Mutating a nanobody against a Streptomyces DUF2493 domain-containing protein

The target was a DUF2493 domain-containing protein from Streptomyces.

Target sequence: MRVMVTGSRKWADEAAVYDALWTVHQEHGPFELVHGDCSTGADALAHLWWSIVGQKLGCTEQRWPAAWEAHGKAAGPMRNRRMVEAGADLVLAFPLPEGSGTQMTMELARAAGIKVREVKHG

Starting nanobody, numbered sequentially along the chain: QVQLVESGGGMVQPGGSLRLSCAASGFTLRNLVMHWVRRAPGKGPEWVSTIFVRYGVTSYADSVEGRFTISRDNAKNTLYLQMNSLKPEDTALYYCAKVAITEGPVQFQYWGQGTQVTVSS

In silico complex, binder last:
Amino acid sequence: MRVMVTGSRKWADEAAVYDALWTVHQEHGPFELVHGDCSTGADALAHLWWSIVGQKLGCTEQRWPAAWEAHGKAAGPMRNRRMVEAGADLVLAFPLPEGSGTQMTMELARAAGIKVREVKHG
Amino acid sequence: QVQLVESGGGMVQPGGSLRLSCAASGFTLRNLVMHWVRRAPGKGPEWVSTIFVRYGVTSYADSVEGRFTISRDNAKNTLYLQMNSLKPEDTALYYCAKVAITEGPVQFQYWGQGTQVTVSS
Repeated sequence: MRVMVTGSRKWADEAAVYDALWTVHQEHGPFELVHGDCSTGADALAHLWWSIVGQKLGCTEQRWPAAWEAHGKAAGPMRNRRMVEAGADLVLAFPLPEGSGTQMTMELARAAGIKVREVKHG
Repeated sequence: QVQLVESGGGMVQPGGSLRLSCAASGFTLRNLVMHWVRRAPGKGPEWVSTIFVRYGVTSYADSVEGRFTISRDNAKNTLYLQMNSLKPEDTALYYCAKVAITEGPVQFQYWGQGTQVTVSS
């Protein structure tokens, strides 16, 4: 099973990310965690979860860093599109009101027929 | 005011035991993920243990698995680290920490001064 995390680089609620990932493991057992490898926010918290908990539960990790040197500001959106095009069984989304990148990724996933589970901030 | 106070450190011989405490004030631990992190002399931070406080789910670094136990007392808003079979390599300043969303790789946020553990004969 392939689970994609997308979310704000400003997402600070570690427990919400851990709860969502723990819930997927309870439902489906070991899975492949896929994320954009951002150094902050939902991606960073998902990576920390995998490093501390997920790896010991048999989960694997696939990181999709953006090619900032080659594409500048377009690198993030391009990476997000490529991640969705590669496919997933589930998207866990951690949006915040002030950003648009997570919402765009959620829309791309839904258009591709991928199930999206949105985690509310608060 | 948000504070974390670590205590329970000291000097102990190899094979000994210590129990560290982390008392939180100004916020409630119940809905958080909390970590124990240590800094040995001349080394950067090393993750030791994690508790997902709501569920009581725990994880440990390979170097301490089977010897250390993280726990909580929600009524006292306090975390504990029971350390058994202590080794000289466990010598470090121990902090309880929360993840900070700032810059660079994932970083721990420290609000206390830590508590020193020294394992020496």

Every structure and binding outcome described here came from computation rather than experiment.

The first round tested H35K in the binder's CDR1, where the histidine formed a hydrogen bond with E14 on a target helix. As a result of H35K, much of the predicted affinity was lost. The variant could not be placed reliably on the target. Although lysine complements glutamate in charge, its long, flexible chain probably could not reproduce the fit of the compact histidine ring.

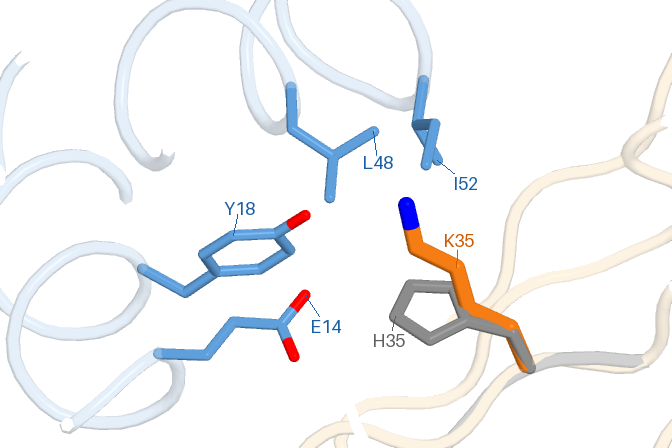
H35K is overlaid on the earlier pose, with the old side chain in gray, the new one in orange and target E14, Y18, L48 and I52 in blue. Here and below, any dashes link polar atoms that lie close in one sampled model; the discussion ignores those that don't recur across predictions.

Round two made V106M in CDR3, where the valine rested against target A44. With this mutation, binding was expected to be poorer. No dependable model of the complex emerged. A short, branched side chain may suit this patch of helix better than methionine, which needs more room and loses more freedom on binding.

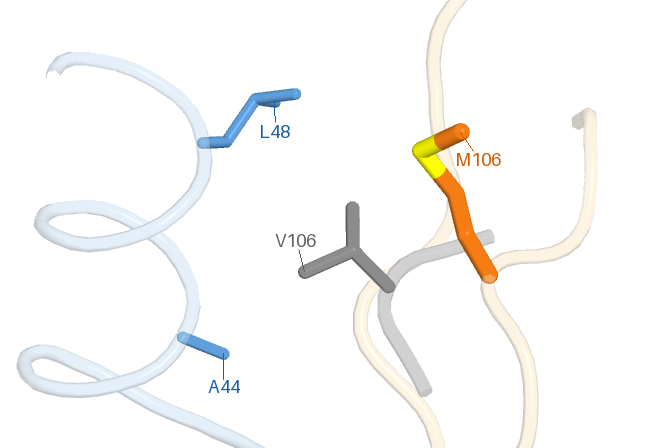
V106M is shown beside target A44 and L48.

Round three examined T50R in CDR2, replacing a threonine that lay against target I52. The prediction was a large reduction in binding. The binding mode became uncertain, plausibly because a long, charged arginine was hard to accommodate against a hydrophobic isoleucine.

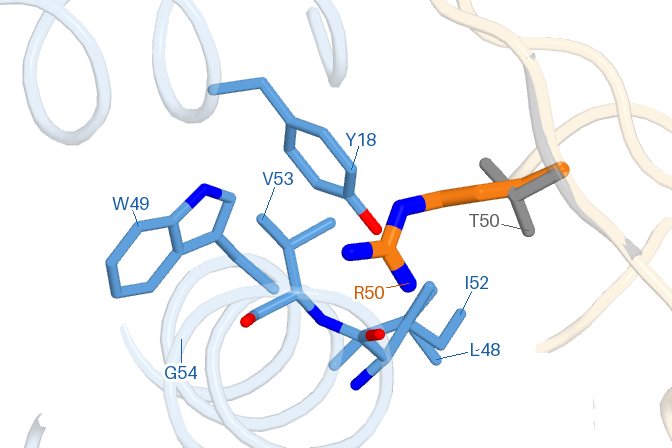
T50R is overlaid on the earlier pose near target Y18, L48, W49 and I52.

Round four turned to V99K in CDR3, where the valine contacted target E14, L45 and L48. The mutation badly hurt predicted binding, and the modelled arrangement was unreliable. Any attraction to E14 was probably outweighed by the cost of fitting a longer, charged side chain beside the leucines.

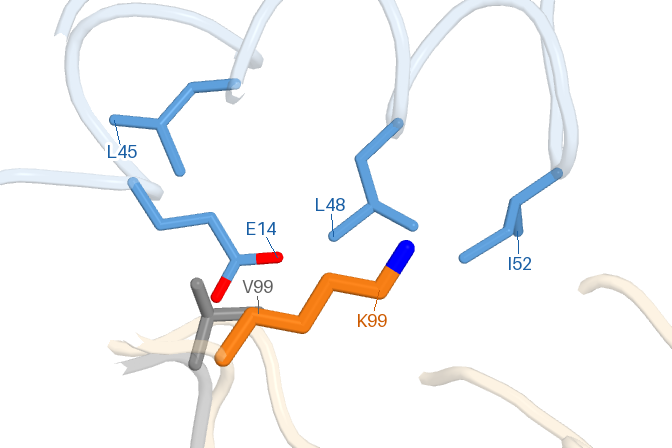
V99K is overlaid on the earlier pose among target E14, L45, L48 and I52.

In round five, H35Y replaced the binder histidine that hydrogen-bonded to target E14. As a result, computed affinity fell steeply. The variant had no well-defined placement. Tyrosine can also donate a hydrogen bond, but like lysine it holds its donor farther from the backbone, suggesting that histidine's reach mattered as much as its polarity.

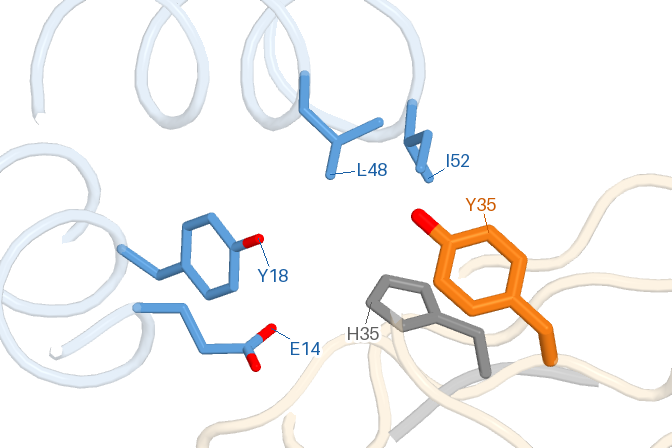
H35Y is shown with target E14, Y18, L48 and I52.

Round six introduced V99Y at the binder valine lying against target E14, L45 and L48. With tyrosine there, binding was predicted to be poorer. The structure was too uncertain to assign contacts. The penalty was smaller than for lysine, perhaps because an uncharged ring suited the leucines better while still being too bulky.

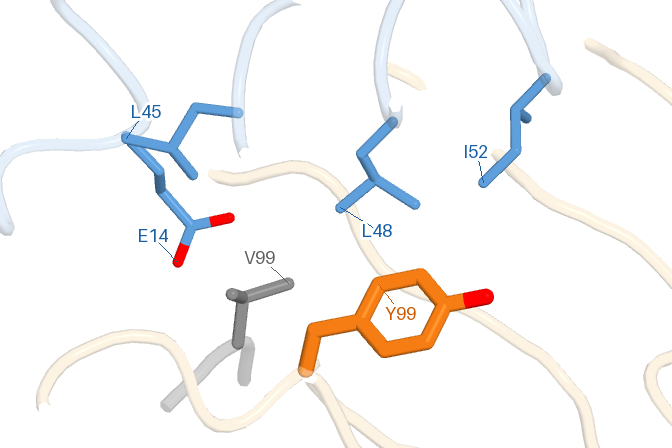
V99Y is shown with target E14, L45, L48 and I52.

Round seven looked at S59T in CDR2, where the serine touched target I52 and hydrogen-bonded to its backbone. Predicted binding was about the same. Threonine preserved both interactions, so the shared hydroxyl appeared to be the useful feature and the extra methyl group merely tolerated. The mutation was not kept, and the starting design remained the current lead.

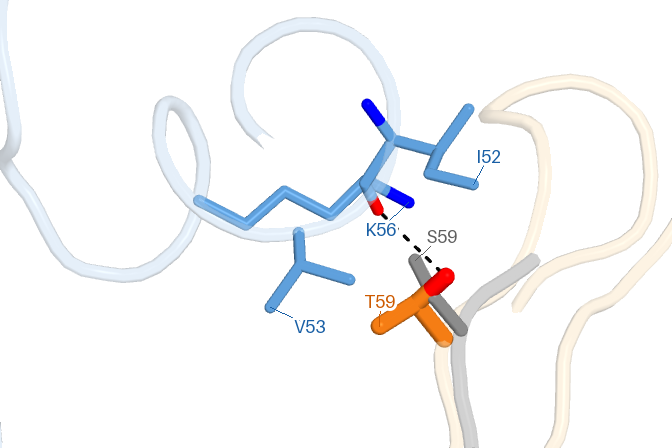
S59T is shown beside target I52, V53 and K56.

The subject of round eight was I101L in CDR3, where the isoleucine packed against target A12 and L45. The mutation hurt modelled binding. Leucine still reached L45 but no longer touched A12. In CDR1, binder V33 lost contact with target E14 and A15, and binder H35 lost its hydrogen bond to E14. Moving the branch point of the side chain may have shifted how the whole nanobody sat.

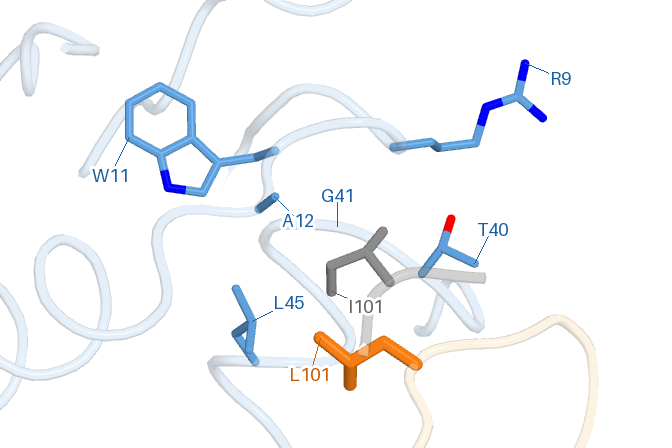
I101L is shown among target R9, W11, A12, T40, G41 and L45.

Round nine made G104N at a CDR3 glycine that only grazed the target loop residues S39 and T40. As a result of G104N, predicted affinity declined. No trustworthy pose was obtained, and the glycine's sparse contacts did not explain the loss.

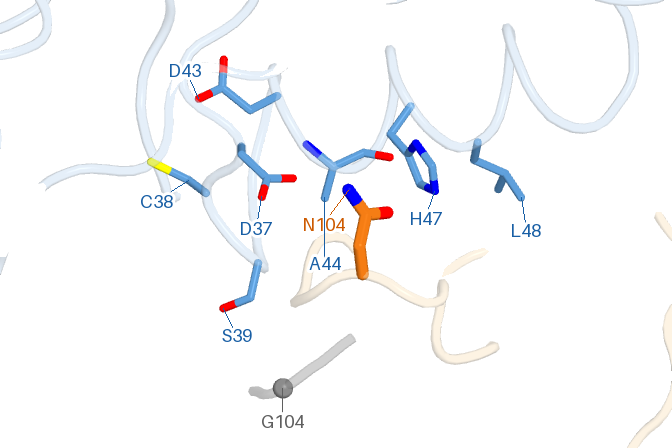
G104N is overlaid on the earlier pose near target D37, C38, S39, D43 and A44.

Round ten tested F52Y in CDR2, where the phenylalanine lay across A15, Y18 and D19 of a target helix. Once this mutation was made, binding was expected to be weaker. The complex could not be modelled with confidence. Since tyrosine differs only by a hydroxyl, the site may have lacked room for a longer side chain or a partner for its polar tip.

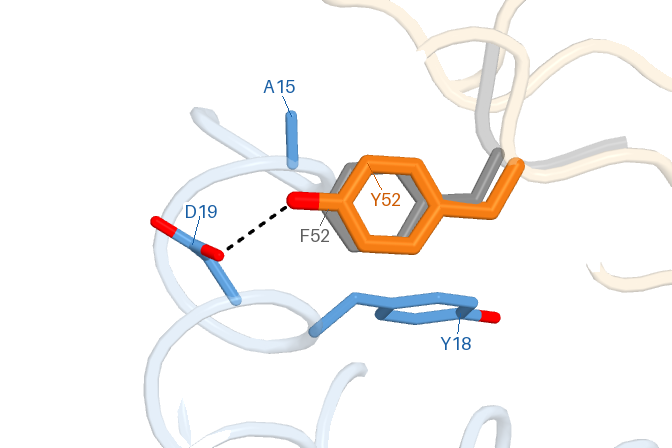
F52Y is shown against target A15, Y18 and D19.

Round eleven examined V33Q in CDR1, where the valine touched target E14, A15 and Y18. The prediction was reduced binding. Of those contacts, glutamine kept only Y18. Binder K98 gained a salt bridge to target E14, but binder H35 and V99 lost their interactions with that glutamate, and binder F52 lost contact with target D19. The longer, polar side chain probably disturbed a close fit along the helix, at a cost the salt bridge did not repay.

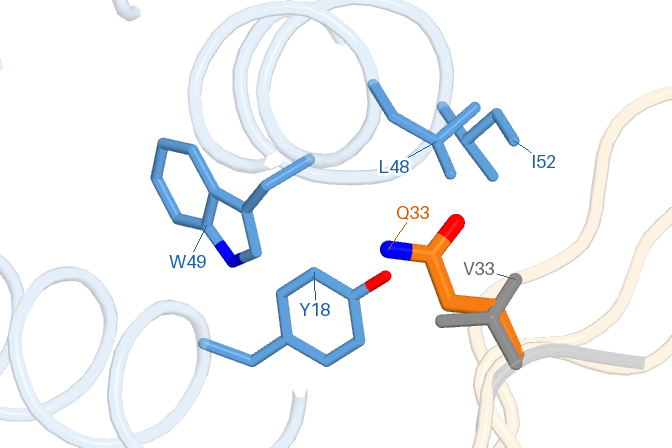
V33Q is shown near target Y18, L48, W49 and I52, with the old binder overlaid on the new pose.

Round twelve turned to P105Y in CDR3, where the proline made only glancing contact with target S39. The mutation helped predicted binding, and this variant became the current lead. Tyrosine itself merely brushed target S39 and T40, but the backbone of neighboring binder G104 gained a hydrogen bond to S39. The benefit may therefore have come from releasing proline's constraint on the loop more than from adding an aromatic ring.

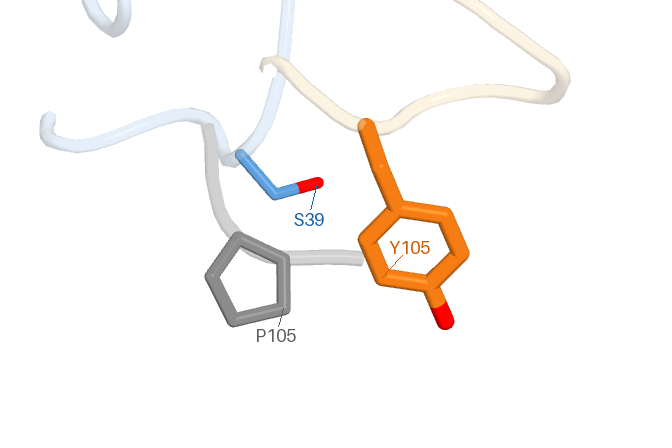
P105Y is shown beside target S39, with the old binder overlaid on the new pose.

Round thirteen added V99I to the current lead, in which the binder valine touched target E14 and L48. As a result, predicted affinity dropped sharply, and valine was retained. Isoleucine touched the same residues, so the contacts did not account for the drop. Together with the lysine and tyrosine variants, the result suggested a site intolerant of side chains larger than valine, although size alone did not explain the severity.

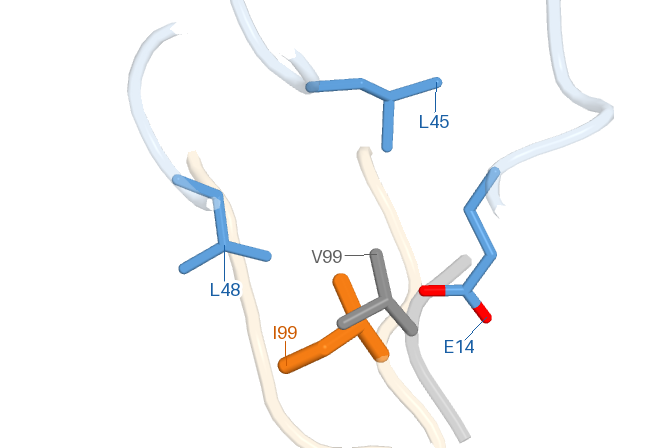
V99I is shown with target E14, L45 and L48.

Round fourteen introduced F52I at the binder phenylalanine that contacted target A15, Y18 and D19. With isoleucine there, binding was predicted to be far better, and F52I joined P105Y in the current lead. The new side chain packed only against target Y18. Elsewhere, binder R54 formed a salt bridge with target D19, which lost its hydrogen bond to binder Y55. The backbone of binder V99 gained a hydrogen bond to target E14, and binder I101 reached target T40. A smaller hydrophobic residue probably let the surrounding loops settle more favorably, which would also fit the loss predicted for the larger tyrosine.

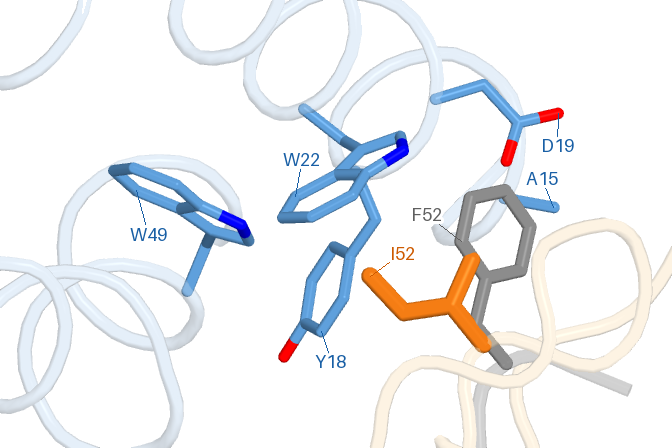
F52I is shown with target A15, Y18, D19, W22 and W49.

Round fifteen looked at G104E in CDR3, where the glycine of the current lead lightly touched target S39 and T40. The prediction was enhanced binding, and the mutation was kept. Binder E104 made a backbone hydrogen bond to target S39, while the backbones of binder T102 and Y105 gained hydrogen bonds to target T40. Binder I101 left target T40, G41 and L45 for K10. The gain seemed to reflect a rearranged loop, since the glutamate formed no salt bridge with the target. Asparagine had been tried here before P105Y and F52I were present, so either the side chain or its surroundings could have caused the opposite outcomes.

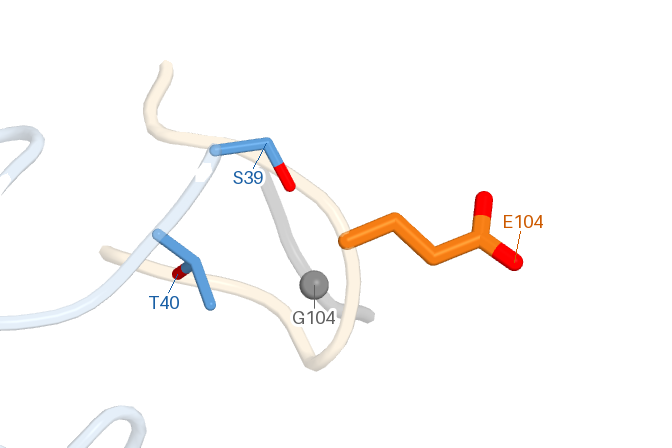
G104E is shown beside target S39 and T40.

The best design overall was F52I/G104E/P105Y. It was predicted to bind far better than the starting nanobody, and its interface was modelled with confidence.

Final sequence: QVQLVESGGGMVQPGGSLRLSCAASGFTLRNLVMHWVRRAPGKGPEWVSTIIVRYGVTSYADSVEGRFTISRDNAKNTLYLQMNSLKPEDTALYYCAKVAITEEYVQFQYWGQGTQVTVSS

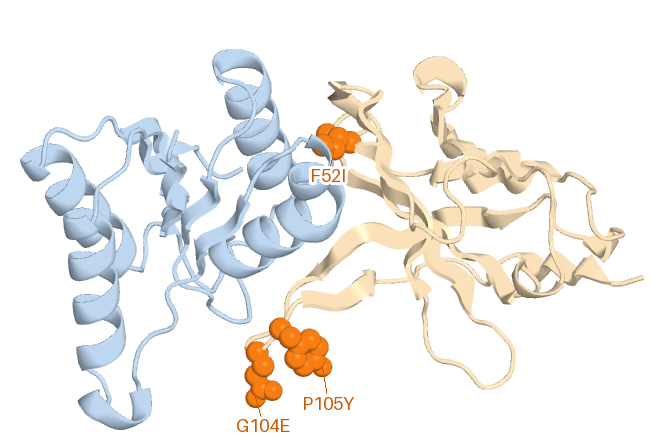
The final complex is shown with the target in pale blue, the binder in pale orange and the side chains of F52I/G104E/P105Y as orange spheres.

Against the target helix bearing E14, A15 and Y18, the predictions favored compact binder side chains: valine at 33, histidine at 35 to hydrogen-bond with E14, and isoleucine in preference to an aromatic ring at 52. Valine suited binder position 99, between target E14 and L48, better than any replacement tried. Binder Y55 and V57, which were never varied, covered target W22 farther along the first helix.

Around target I52, the favored design packed binder W47, T50 and S59, and either serine or threonine could supply the hydroxyl at 59. Target K56 was held by hydrogen bonds from binder S59 and the Y60 backbone, and by a salt bridge from binder E65. At the target loops, the predictions favored a CDR3 whose backbone from 102 to 105 could hydrogen-bond to target R9, S39 and T40, with glutamate at 104 and tyrosine in place of proline at 105. Binder I101 and V106 provided hydrophobic packing on either side.

The predictions argued against longer or bulkier side chains at binder positions 33, 35, 50, 99 and 106, against leucine at 101, and particularly against lysine at 35 or 99 and arginine at 50. They favored a binder that fitted closely against the target's helices and met its loops with backbone hydrogen bonds.